Designing a minibinder against CopZ

The starting design is a helical minibinder of 94 residues, modelled against the copper resistance protein CopZ from Halomonas.

Target sequence: MVSNLFTTSRRWIGGLAVALLTAGHAYAQDVQVTDARVSLLPGEQPGAGYFQLYNAGDEAVILVGAESDAFENVELHVSSDQDGMAHMHAVEQVEIAPGERFAFAPKGHHLMLIGRQAALEAGDEVDVRLEFSDEQRLSVTFDVVSPAAL

Starting binder: SYLLFYLFQQGVLTKEKIKMAIREVAKQVEGGKMKFKDAVDLAKEIIKLNNLSVSENIDFLKKVYEEDKDKFSKKYVEILEDLIKKMEEIKANQ

Near the binder's N-terminus, Tyr2 and Phe5 rest on the target's strand residues Met88 and Met112, and Phe8 touches target Leu41 and Pro147. The binder's third helix lies along the target loop carrying Pro42 and Gly43, while binder Gln28 hydrogen-bonds to target Gln45.

All structures and outcomes here are computed, with nothing measured in a lab. Each variant is compared with its parent, the best design so far.

Q: Do tyrosine in place of Phe8 and asparagine in place of Gln10 impair binding?

A: Yes, predicted binding is impaired. In the parent, Phe8 sits against nonpolar target Leu41 and Pro147, and Gln10 grazes target Lys107. The variant cannot be placed reliably, so its contacts are unknown.

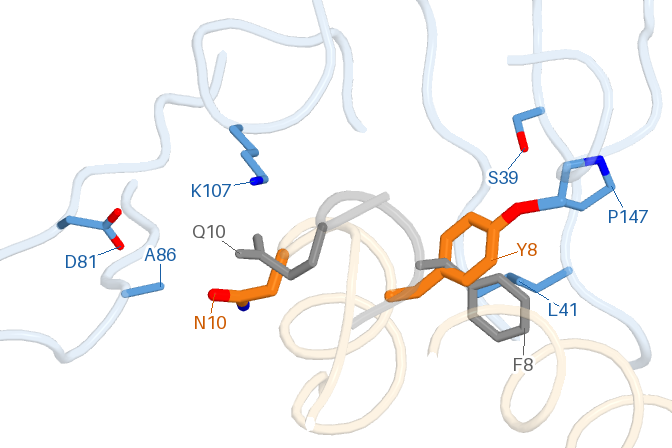
Tyr8 and Asn10 near target Leu41, Lys107 and Pro147, with old side chains gray, new ones orange and target residues blue. The close-ups each come from a single predicted structure, whose polar contacts are dashed; the discussion ignores those that don't recur across predictions.

Q: With glutamate in place of Tyr2 and leucine in place of Gln9, do we lose affinity?

A: Yes, predicted affinity falls. No dependable pose emerges. A charge may suit the target methionines less than Tyr2's ring does, but Gln9, which skims target Lys107 and His110, changes too.

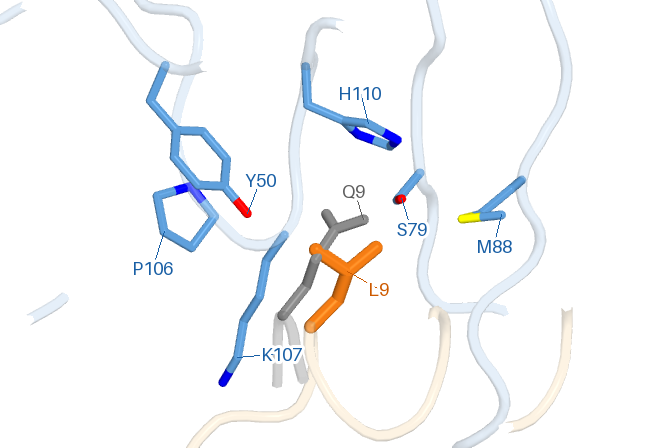
Leucine replacing Gln9, near target Tyr50, Lys107 and His110.

Q: Do asparagine in place of Gln28 and methionine in place of Leu42 improve or worsen binding?

A: Neither; the prediction looks neutral. The shorter Asn28 loses the hydrogen bond to target Gln45. Met42 keeps target Pro42 and trades Gln45 for Leu41. The parent stays.

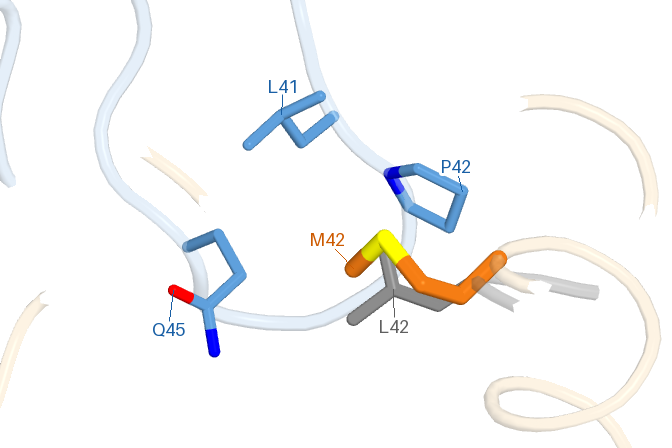
Methionine replacing Leu42, near target Leu41, Pro42 and Gln45.

Q: Is binding lower or higher with tyrosine in place of Phe8 and arginine in place of Met34?

A: Lower, as modelled. The pose is uncertain. Met34 only brushes target Gln45, and both variants with Tyr8 fare worse, suggesting that a hydroxyl fits poorly beside target Leu41 and Pro147.

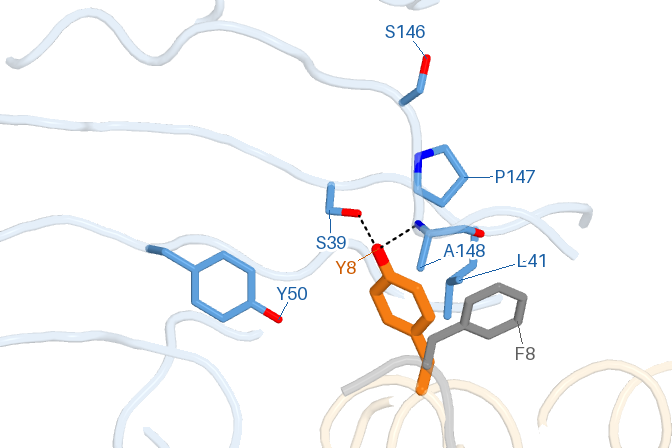
Tyrosine replacing Phe8, near target Leu41 and Pro147.

Q: With phenylalanine in place of Leu42 and asparagine in place of Ala43, does the binder bind more or less avidly?

A: Far more avidly, the prediction says. Phe42 spans target Leu41, Pro42 and Gln45, where leucine reaches only the last two, and binder Gln10 settles against target Lys107. Position 43 makes no lasting contact either way, so the broad ring is the likelier cause. Both substitutions enter the new parent.

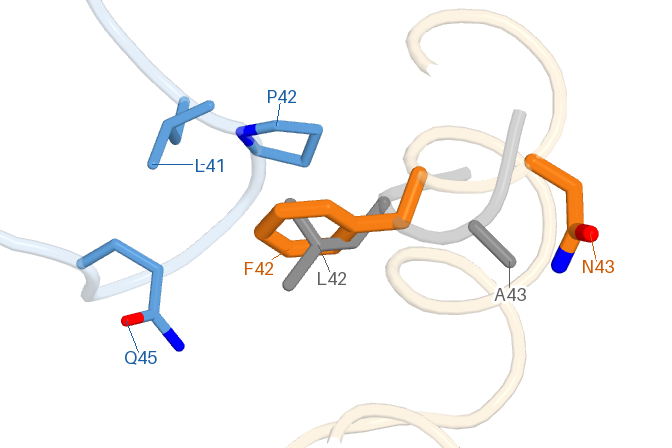
Phe42 and Asn43, with target Leu41, Pro42 and Gln45.

Q: Would lysine in place of Gln28 and isoleucine in place of Leu49 compromise the binder's hold?

A: Yes, a weaker hold is predicted. Lys28 gives up the hydrogen bond to target Gln45. Ile49 sits closer to target Pro147 and Ala148, but Phe8 loses Pro147, perhaps a poor exchange.

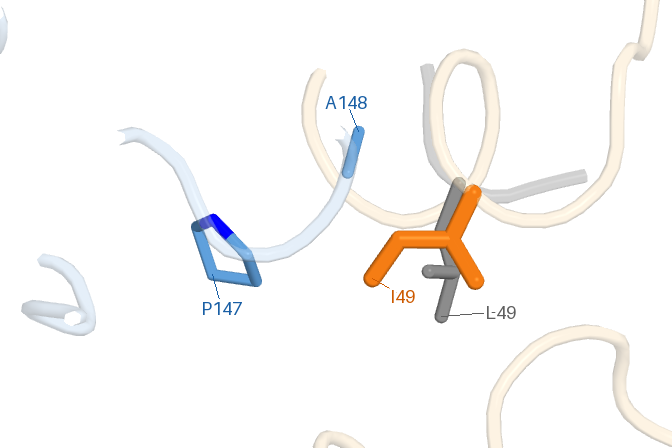
Isoleucine replacing Leu49, near target Pro147 and Ala148.

Q: Do leucine in place of Phe42 and glutamine in place of Glu45 impair binding?

A: Yes, severely, in the prediction. Leu42 retains only target Pro42, while the new glutamine leaves that proline for target Pro147 and Ala148. The binder shifts, gaining contacts near its N-terminus but losing those of Gln10, Gln28 and Asp38.

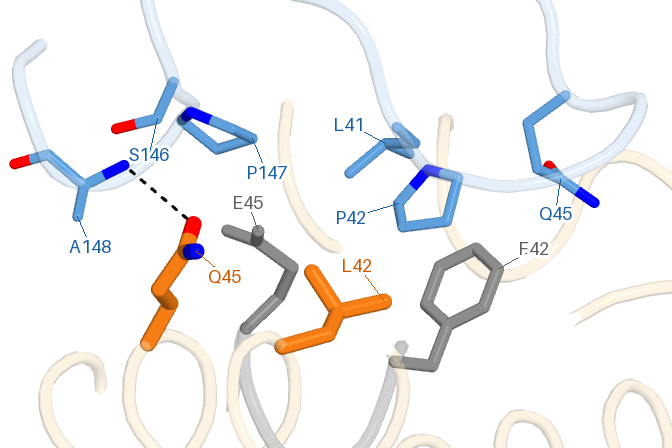
Leu42 and Gln45 of the binder, near target Leu41, Pro42 and Pro147.

Q: With phenylalanine in place of Met34 and serine in place of Asp38, do we lose affinity?

A: Yes, predicted affinity falls sharply. Phe34 gains packing on target Gly43 and Gln45, while the small Ser38 mostly loses Gly43. These contacts do not readily explain so large a drop.

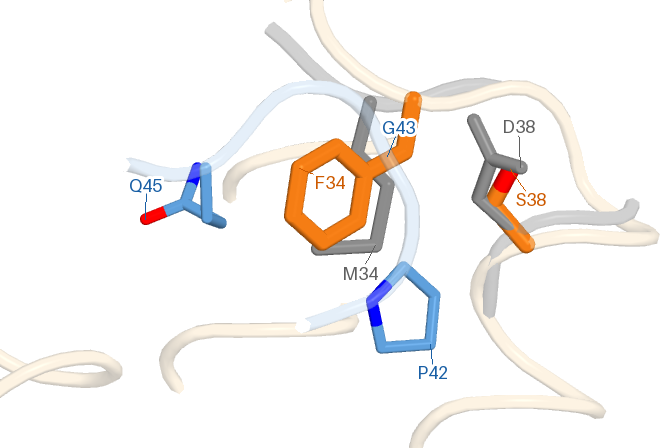
Phe34 and Ser38, near target Pro42, Gly43 and Gln45.

Q: Do leucine in place of Met34 and tyrosine in place of Phe72 improve or worsen binding?

A: They improve predicted binding. Leu34 lightly touches target Pro42 and Gly43 as well as Gln45, and position 72 still has no steady contact. Binder Glu45 gains a hydrogen bond to target Ser146. Neither substitution can be credited alone, and both pass into the new parent.

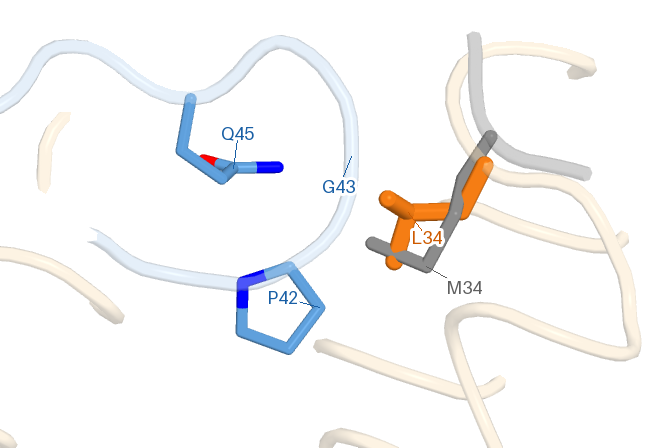
Leucine replacing Met34, near target Pro42, Gly43 and Gln45.

Q: Is binding lower or higher with tyrosine in place of Asp38 and aspartate in place of Ser55?

A: Neither; it is computed to be essentially the same. Tyr38 covers target Pro42 as well as Gly43, but Glu45 loses its bond to target Ser146. Position 55 stays off the interface, and the parent is kept.

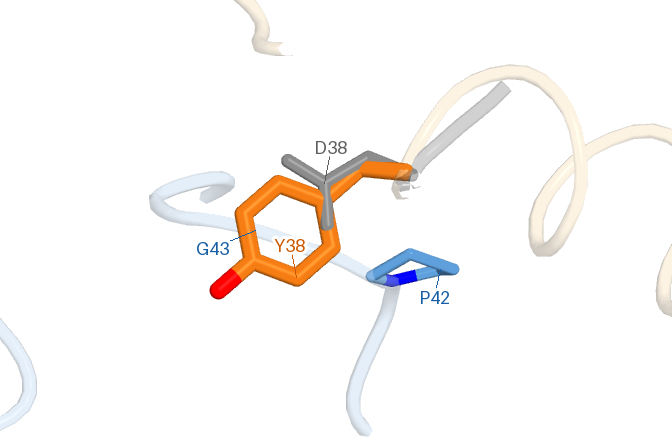
Tyrosine replacing Asp38, near target Pro42 and Gly43.

Q: With glutamate in place of Phe8 and methionine in place of Gln9, does the binder bind more or less avidly?

A: Far less avidly, by prediction. No trustworthy pose results. Glutamate brings charge to a nonpolar site, and methionine's side chain cannot make the hydrogen bond that the parent's Gln9 now forms with the backbone of target Lys107. Either could matter.

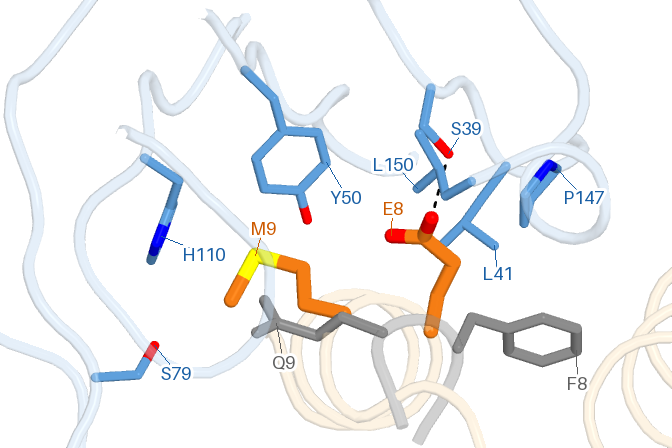
Glu8 and Met9, near target Leu41, Tyr50, His110 and Pro147.

Q: Would tyrosine in place of Asp38 and alanine in place of Phe42 compromise the hold?

A: Yes, a much weaker hold is expected. Ala42 scarcely reaches target Pro42, and the bond to target Ser146 disappears. Tyr38 packs as it did in the neutral variant, which points to the missing phenylalanine ring.

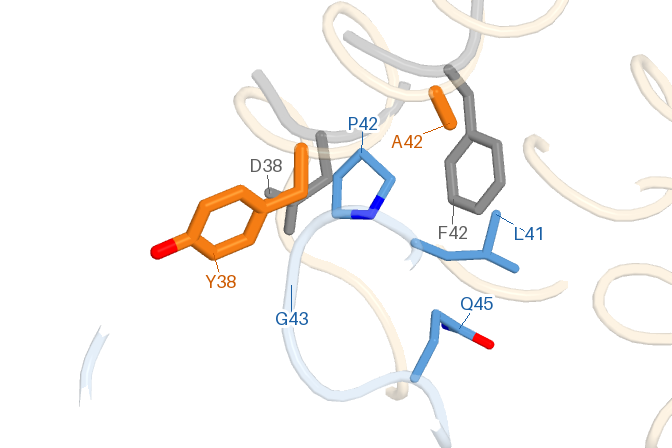
Tyr38 and Ala42, near target Leu41, Pro42, Gly43 and Gln45.

Q: Do phenylalanine in place of Tyr6 and asparagine in place of Phe42 impair binding?

A: Yes, predicted binding suffers greatly. The placement is unreliable. Tyr6, which rests on target Ala86, loses just a hydroxyl, whereas position 42 becomes small and polar, plausibly the greater cost.

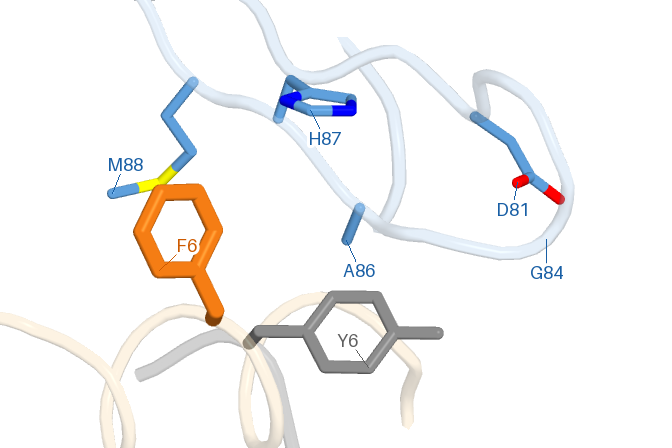
Phenylalanine replacing Tyr6, near target Ala86 and Met88.

Q: With methionine in place of Asp41 and tyrosine in place of Lys48, do we lose affinity?

A: Yes, modelled affinity drops steeply. Met41 meets target Pro42 as aspartate does, while Tyr48 loses lysine's faint contact with target Ser146 and Ala148. Phe8 also leaves target Pro147 and Glu45 loses Ser146, so a disturbance near the target's C-terminus may be responsible.

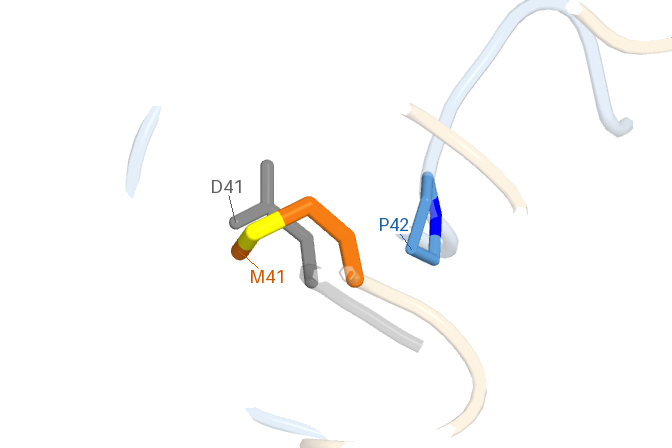
Methionine replacing Asp41, beside target Pro42.

Q: Do leucine in place of Phe42 and isoleucine in place of Glu45 improve or worsen binding?

A: They worsen predicted binding. Leu42 misses target Gln45. Ile45 reaches target Pro147, which Phe8 loses, but cannot hydrogen-bond to Ser146. New polar contacts, including a salt bridge from binder Lys17 to target Asp81, apparently do not compensate.

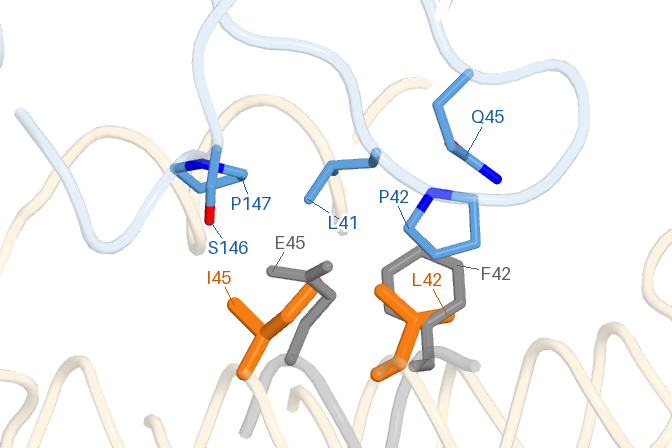
Leu42 and Ile45, near target Pro42, Gln45, Ser146 and Pro147.

Q: Is binding lower or higher with methionine in place of Phe5 and phenylalanine in place of Asp41?

A: Lower, according to the prediction. Met5 keeps Phe5's target partners, Pro46, Ala48, Met88, His110 and Met112, and Phe41 keeps target Pro42. The first helix gains contacts, but Asp38, Phe42 and Glu45 each lose one with the target loop, which may explain the decline.

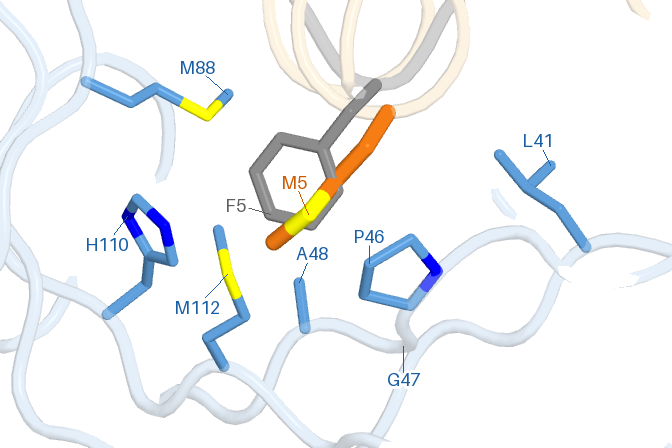
Methionine replacing Phe5, near target Pro46, Met88, His110 and Met112.

Q: With glycine in place of Phe5 and arginine in place of Tyr6, does the binder bind more or less avidly?

A: Much less avidly, as computed. Gly5 vacates the site Phe5 fills and only grazes target Leu41. Arg6 hydrogen-bonds to the backbone of target Ala86 and lies along His87 and Met88, but this seems unable to replace the lost nonpolar packing.

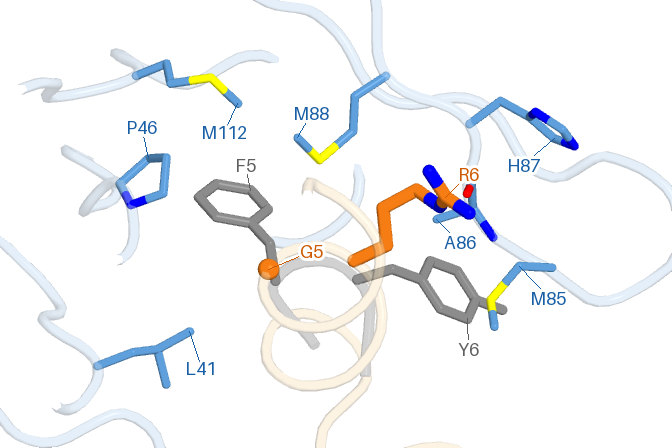
Gly5 and Arg6, near target Pro46, Ala86, Met88 and Met112.

Q: Would glycine in place of Phe42 and isoleucine in place of Leu49 compromise the hold?

A: Yes, the predicted hold weakens greatly. No convincing pose is found. Glycine offers the target loop no side chain and can destabilize a helix, though Ile49 may share the blame.

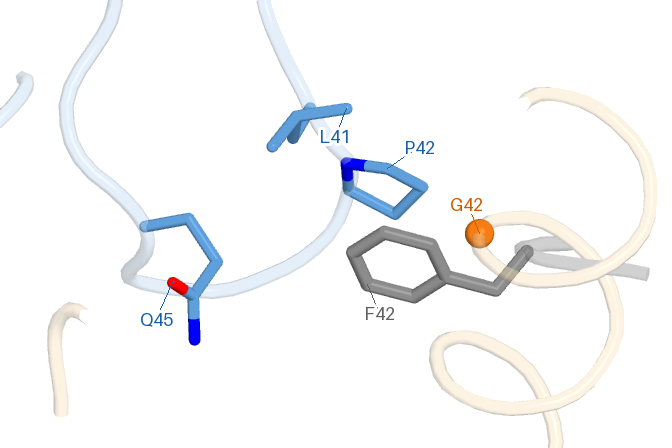
Glycine replacing Phe42, near target Leu41, Pro42 and Gln45.

The best design carries Leu34, Phe42, Asn43 and Tyr72. It has a confidently modelled interface and far better predicted binding than the start.

Final binder: SYLLFYLFQQGVLTKEKIKMAIREVAKQVEGGKLKFKDAVDFNKEIIKLNNLSVSENIDFLKKVYEEDKDKYSKKYVEILEDLIKKMEEIKANQ

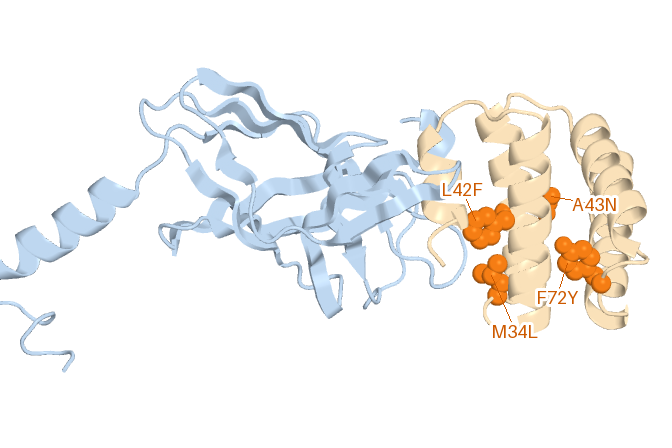
The final complex, with the target pale blue, the binder pale orange and the changed side chains as orange spheres.

The predictions favor binder phenylalanines at three sites: position 5 among target Pro46, Met88, His110 and Met112; position 8 against target Leu41 and Pro147; and position 42 across target Leu41, Pro42 and Gln45. Tyr2 and Tyr6 extend the packing. Around these, the favored design offers polar side chains for hydrogen bonds, from Gln9 to the backbone of target Lys107, Gln28 to target Gln45, and Glu45 to target Ser146. Position 38 appears to accept aspartate or tyrosine.

Because substitutions come in pairs, single-position lessons remain inferences. The predictions argue against shrinking the side chain at 5 or 42, adding a hydroxyl or charge at 8, and making nearby changes that cost Phe8 its contact with target Pro147.